# Shaping an antibody Fv against a pentapeptide repeat protein

The target, a pentapeptide repeat-containing protein from Actinomycetes: MIDLPGATRKSFAGLDLRHATLDRRFFKLCDFRGADLRGASLRGVSFGGCDLREADLRDTDLSYATFGPVRTHDPSFGRTDVTGALWQGAVLRGVTAEDVVGWPHEAAM

The starting Fv: VH: QVQLQESGPGLVKPSETLSLTCAVSGYSISRGVAWGWIRQPPGKGLEWIGSILSGGSTDYNPSLKSRVTISVDTSKNQFSLKLSSVTAADTAVYYCAGISRGKTAFENWGQGTLVTVSS VL: QSVLTQPPSVSAAPGQKVTISCSGSSSNVDWDPVSWYQQLPGTAPKLLIYDSNKRPSGIPDRFSGSKSGTSATLGITGLQTGDEADYYCGTFLYKGLTVFGGGTKLEIK

Computed backbone of the complex, before any changes:
Amino acid sequence: MIDLPGATRKSFAGLDLRHATLDRRFFKLCDFRGADLRGASLRGVSFGGCDLREADLRDTDLSYATFGPVRTHDPSFGRTDVTGALWQGAVLRGVTAEDVVGWPHEAAM
Amino acid sequence: QVQLQESGPGLVKPSETLSLTCAVSGYSISRGVAWGWIRQPPGKGLEWIGSILSGGSTDYNPSLKSRVTISVDTSKNQFSLKLSSVTAADTAVYYCAGISRGKTAFENWGQGTLVTVSS
Amino acid sequence: QSVLTQPPSVSAAPGQKVTISCSGSSSNVDWDPVSWYQQLPGTAPKLLIYDSNKRPSGIPDRFSGSKSGTSATLGITGLQTGDEADYYCGTFLYKGLTVFGGGTKLEIK
């Protein structure tokens, strides 16, 4: 129902994005703090340097999504942060996570 | 109708800790995006102190961060500020404020409380 | 080290139009959402504009916001004596930092 184009430096903080279709969209330096993404389709989405702190990612399809840094003048500024996000029921097949703050169930590479 | 109300001592001695509480009514803190503290010295502009998300994640003004603690108690629907080692420079009106869903700004403000740092 | 620069004061007569500028340093206003706040004497700030150009419910359309390059502008038309106040811009950075401009005093002659 909700279909968002990719974005750079936009805020979606706290928005109701349940069941949105964001497949293959690119988000760079975007603010998703506290966003409700439950049940969203996020297949192949790219989160570059995004603030996802306390976002609700439960029951999302994140198959082949990318979470990673972007280059900025301030290196601490360009990391994706998922601290406090909710993940129960998320499909994570093929997800790439690089240099992500707060990544759940982090495994040694 | 979201209402925010600051409370705490209006007078604090130098070197002590300034402690304020913001009570939120008409709205659950956990439904908000972020909850913040902003101060304004008499006759001067606004200075953001810091903010907290309902799950406890914080962001602090770098110029103050060594002295600031912001915390949230969702069961009491309150959030708080502690500013340690105060001096006269910390005399200001202190506001609590909240960011509503879908907005990139502090929409709901308390009325403010003056805190004076004096012997 | 983000700094938002506003003129210290502006003045205009009732019924006229005024603009108040908010200029960022070299790095951020073009990208970050800008907010505007009105502070009537002795009162708390009141949100006038969020997301650079949107009005919350209850704010009349004679208040407008725009952003171009590293500069944001608050426009007020149909000036009334009750508009005499201090006006602050603010940014809401994706990494959680908030910066306010120094404030502009609007005098109504």

Binder residues are marked HC (heavy chain) or LC (light chain) and numbered sequentially along each chain. At the start, CDR-H2 meets target R33, R53 and E54, CDR-H3 lies against target A13 and G14, and the LC reaches target R9, L29 and F77.

All structures and outcomes here are model predictions, not experimental findings. Each round makes swaps in the template, the best design so far.

## Round 1

Problem: What does HC S57->T do in CDR-H2?

Solution: It is predicted to be tolerated, and the template stays. Threonine keeps serine's backbone and side-chain hydrogen bonds to target E54. Added packing against target R53 and E54 brings no clear gain.

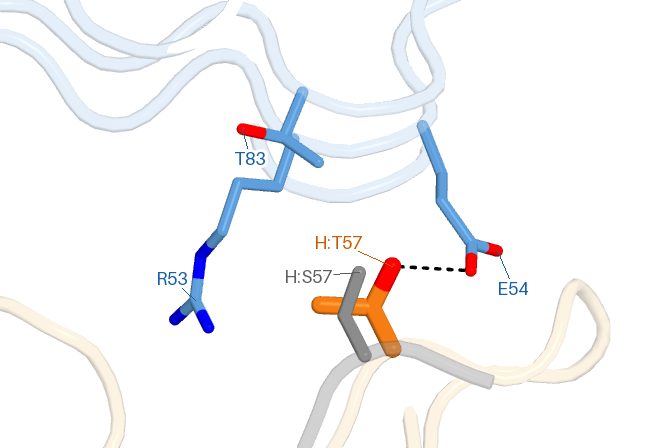
HC S57->T near target R53, E54 and T83, with the old side chain gray, the new one orange and target residues blue. Only one of the repeated predictions is pictured each time, with dashes for its possible hydrogen bonds; some don't hold up in repeat predictions, and the text doesn't count them.

## Round 2

Problem: How do HC F106->K in CDR-H3 and LC Y94->F in CDR-L3 fare?

Solution: The pair ranks far lower and is dropped. LC Y94 rests on target L29 and F77, while HC F106 has no lasting target contact. The variant cannot be placed reliably, so contacts cannot show whether the lost hydroxyl or the new charge matters.

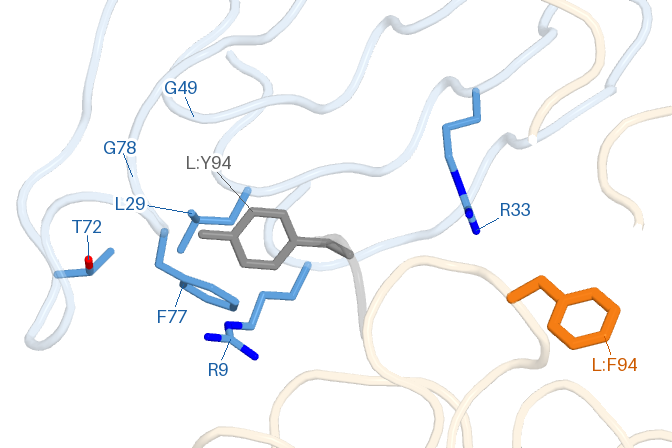
LC Y94->F, overlaid on the template's pose, near target L29 and F77.

## Round 3

Problem: What follows from HC G102->T and HC T104->E, both in CDR-H3?

Solution: A far weaker binder is expected, so neither is kept. HC G102 makes a backbone-to-backbone hydrogen bond with target A13, and HC T104 grazes target S11. Larger side chains may crowd this approach, though the new pose is uncertain.

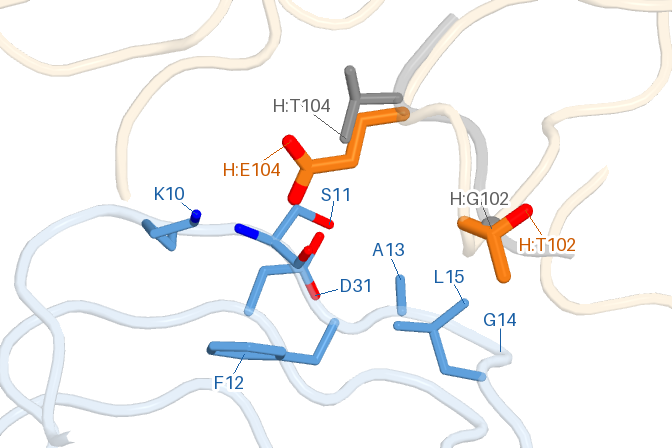
HC G102->T and HC T104->E, overlaid on the template's pose, near target S11 and A13.

## Round 4

Problem: What happens with HC L53->E in CDR-H2 and LC K95->V in CDR-L3?

Solution: Together they are predicted to be very damaging, and the template stands. HC L53 nestles against target R33, R53 and E54; LC K95 only brushes target R53. Without a dependable new pose, the cause stays open.

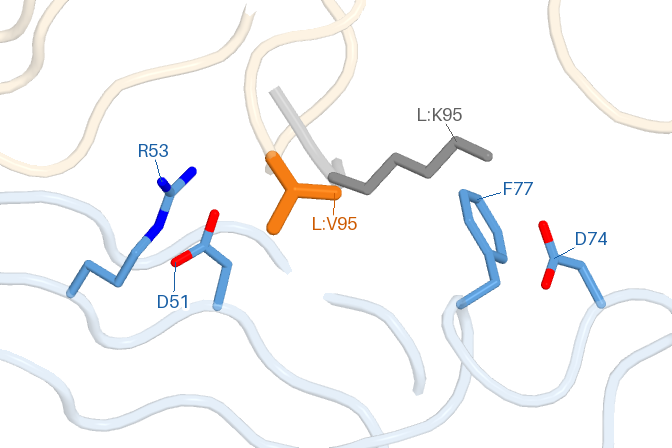
LC K95->V, overlaid on the template's pose, near target D51, R53 and F77.

## Round 5

Problem: How does HC G55->R in CDR-H2 compare?

Solution: It is predicted to bind more tightly and becomes the template. Arginine keeps glycine's backbone hydrogen bond to target E54, adds hydrogen bonds to the backbones of target E54 and G84, and lies against target E54 and L86. Neighbouring HC S54 also gains a backbone bond to target E54. Arginine's reach and polar tip probably explain the gain.

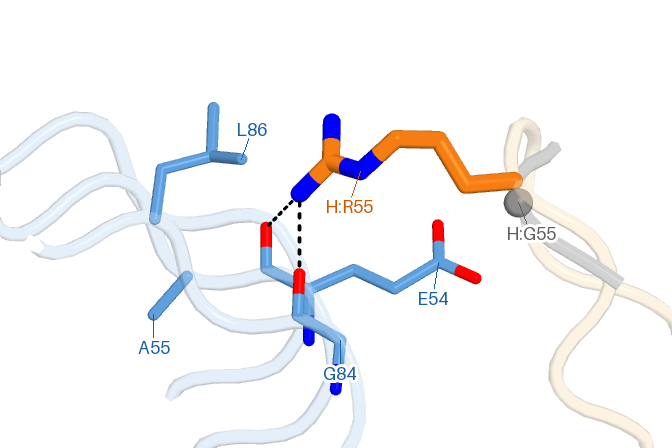
HC G55->R with target E54, G84 and L86.

## Round 6

Problem: What does HC L53->E do alone?

Solution: It ranks far lower, so leucine stays. Glutamate still touches target R33 and E54, but loses the packing against target R53 and puts a negative charge beside target E54. Repulsion and poorer packing probably outweigh a new salt bridge from LC K95 to target D81. This swap may also explain round 4.

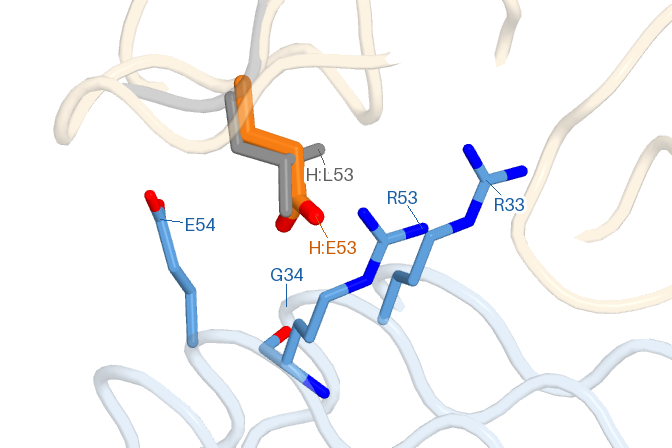
HC L53->E among target R33, R53 and E54.

## Round 7

Problem: What comes of HC V33->Q in CDR-H1 with HC G102->L?

Solution: Much weaker binding is predicted, and both are discarded. In the template, HC V33 sits against target A13, and HC G102 skims target A13 and L15. No trustworthy pose emerges. Crowding near target A13 is plausible, as in round 3, but neither swap is isolated.

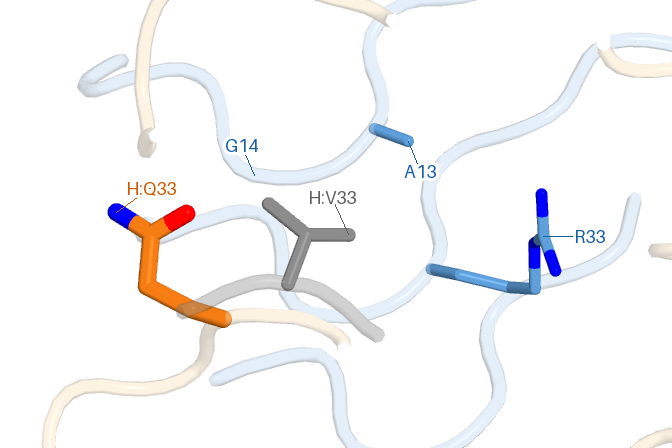
HC V33->Q near target A13, G14 and R33.

## Round 8

Problem: How do LC G96->S and LC L97->P in CDR-L3 fare?

Solution: The design ranks about level, leaving the template unchanged. Serine trades glycine's faint contacts for packing against target F77, while proline loses leucine's light touch there. LC K95 leaves target F77 for a salt bridge with target D81. These exchanges may simply cancel.

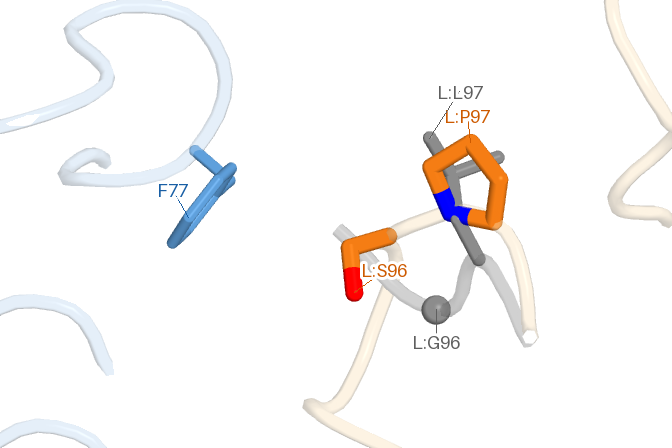
LC G96->S and LC L97->P near target F77, with the old binder overlaid on the new pose.

## Round 9

Problem: What about HC G56->P in CDR-H2 with LC N28->R in CDR-L1?

Solution: This is expected to be a far weaker binder and is set aside. Proline, which lacks a backbone NH, loses glycine's hydrogen bond to target E54, and HC S57 loses one too. Where asparagine grazes target H73, arginine forms a salt bridge with target D74 but approaches positive target R9. Either swap could be costly.

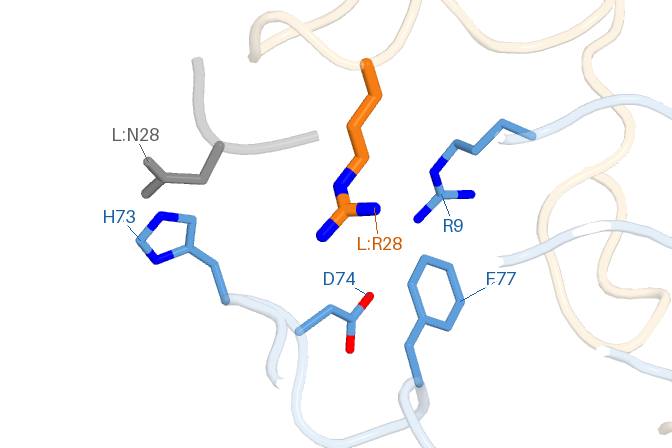
LC N28->R near target R9, D74 and F77, with the old binder overlaid on the new pose.

## Round 10

Problem: What do HC R55->G and LC F92->Y, in CDR-L3, do together?

Solution: They rank lower and are not kept. Glycine gives up arginine's contacts with target G84 and L86. Tyrosine turns phenylalanine's marginal contacts into packing against target R33 and a hydrogen bond to target D51, apparently too little to compensate.

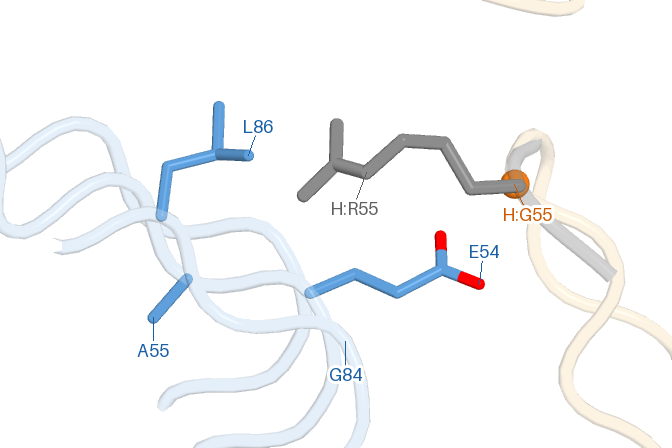
HC R55->G with target E54, G84 and L86.

## Round 11

Problem: And HC R55->G with HC I99->M in CDR-H3?

Solution: The variant is predicted to bind more weakly, so the template holds. Methionine just reaches target A13, where isoleucine has no stable contact. HC G55 retains only the backbone bond to target E54, again suggesting that arginine's side chain matters.

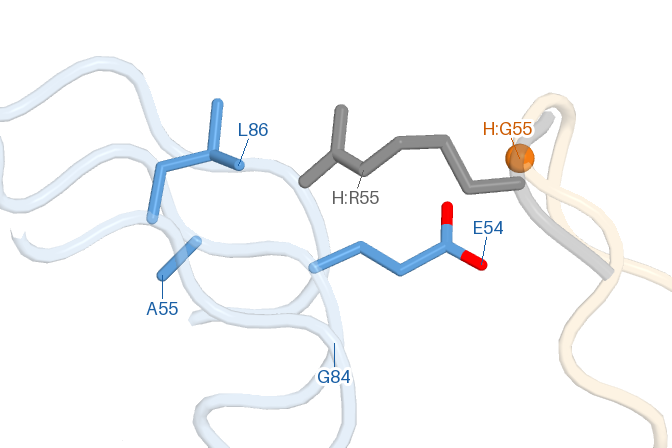
HC R55->G beside target E54, A55, G84 and L86.

## Round 12

Problem: How do HC S54->K in CDR-H2 and LC G96->K compare?

Solution: The pair is predicted to be advantageous and enters the template. HC K54 keeps serine's backbone bond to target E54. LC K96 replaces glycine's slight contacts with a salt bridge to target D81 and packing against target R53, despite their like charges. The bridge may contribute, but the swaps are not tested separately.

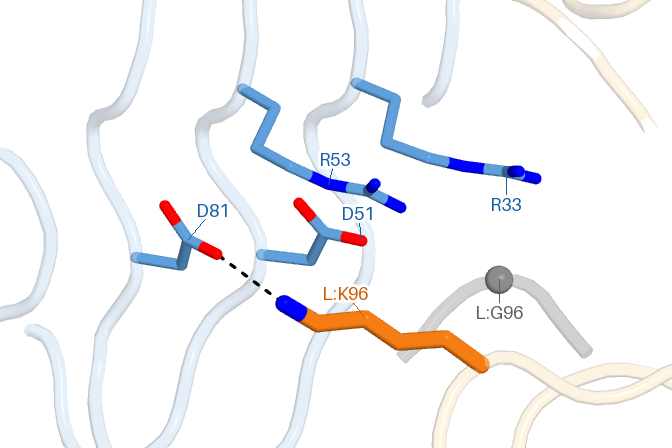
LC G96->K with target R53 and D81.

## Round 13

Problem: What results from HC K54->S with LC L93->G in CDR-L3?

Solution: A weaker binder is expected, and neither swap is adopted. The backbone bond to target E54 survives, but glycine gives up leucine's packing against target D31. Lost packing, a looser loop or the removed positive charge could each contribute.

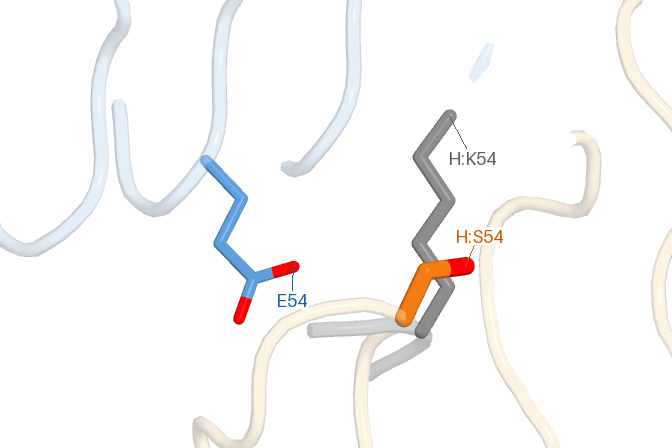
HC K54->S beside target E54.

## Round 14

Problem: What happens when HC S57->T accompanies LC F92->R?

Solution: The result is expected to be a stronger binder and becomes the template. Threonine preserves serine's contacts with target E54. Arginine exchanges phenylalanine's packing against target R33 for salt bridges to target D31 and D51, although positive target R33 remains close. The pose shifts, bringing HC V33 onto target R33, HC T104 onto target D31 and LC D30 onto target T72. Round 1 hints that arginine matters more, but it uses an earlier template.

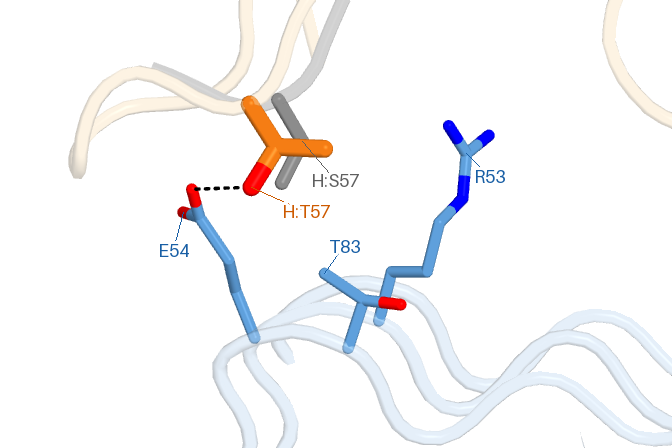
HC S57->T with target R53, E54 and T83.

## Round 15

Problem: How do HC G56->Y and LC K95->H fare?

Solution: They are predicted to be severely damaging and are dropped. Tyrosine keeps the backbone bond to target E54, but neighbouring HC R55 loses a hydrogen bond there and its packing against target L86. Histidine forfeits lysine's hydrogen bonds to the backbones of target G49 and R79 and its packing against target F77. Both loops may suffer.

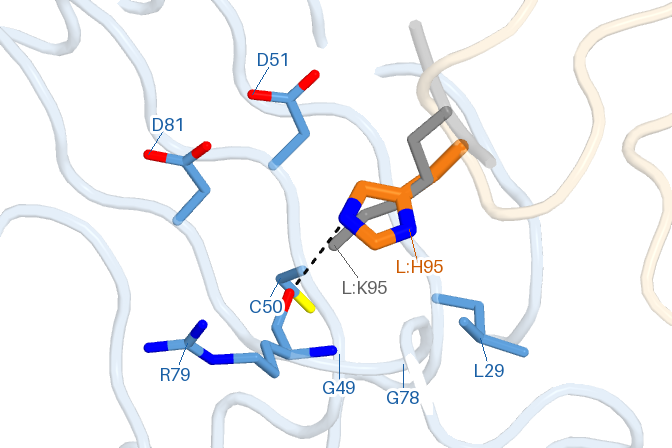
LC K95->H near target G49, D51 and R79.

## Round 16

Problem: What does HC K103->R do in CDR-H3?

Solution: Predicted binding is essentially unchanged, and the template stays. Both cations merely skirt target S11, A13, D31 and R33. A new hydrogen bond from HC R101 to the backbone of target G14 brings no evident benefit.

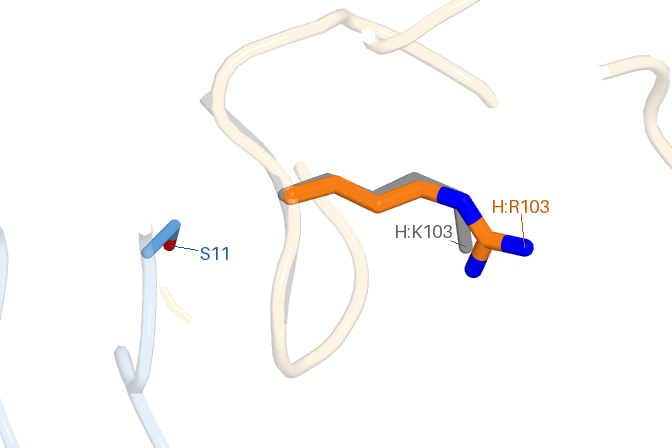
HC K103->R near target S11.

## What this target wants

The best design comes from round 14: VH: QVQLQESGPGLVKPSETLSLTCAVSGYSISRGVAWGWIRQPPGKGLEWIGSILKRGTTDYNPSLKSRVTISVDTSKNQFSLKLSSVTAADTAVYYCAGISRGKTAFENWGQGTLVTVSS VL: QSVLTQPPSVSAAPGQKVTISCSGSSSNVDWDPVSWYQQLPGTAPKLLIYDSNKRPSGIPDRFSGSKSGTSATLGITGLQTGDEADYYCGTRLYKKLTVFGGGTKLEIK

It carries HC S54->K, HC G55->R, HC S57->T, LC F92->R and LC G96->K. It ranks far higher than the start, with a confidently predicted interface.

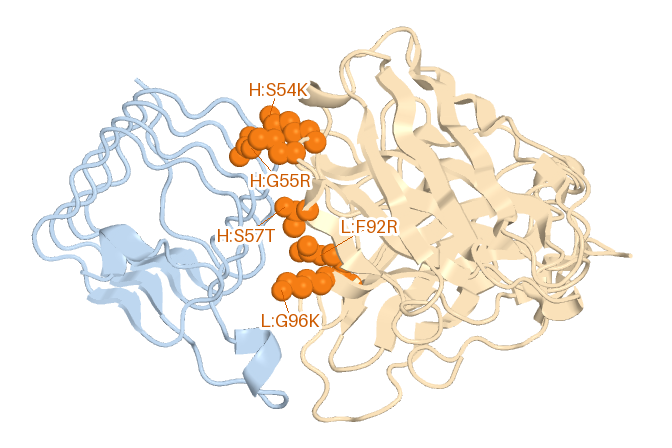
The final complex, with the target pale blue, the binder pale orange and side chains that differ from the start as orange spheres.

The predictions favor a CDR-H2 whose backbone, from HC K54 to HC T57, hydrogen-bonds to target E54. They prefer nonpolar leucine at HC 53 and long arginine at HC 55, and accept serine or threonine at HC 57. HC D59 pairs with target R53, though no swap tests it.

In CDR-L3, the favored design offers long, positive side chains: LC R92 for target D31 and D51, LC K96 for target D81, and LC K95 for the target backbone. LC Y94 supplies an aromatic ring against target F77.

The clearest thing to avoid is glutamate at HC 53. On the less certain evidence of paired swaps, the predictions also favor keeping glycine at HC 56 and HC 102, keeping lysine at LC 95, and avoiding extra bulk near target A13.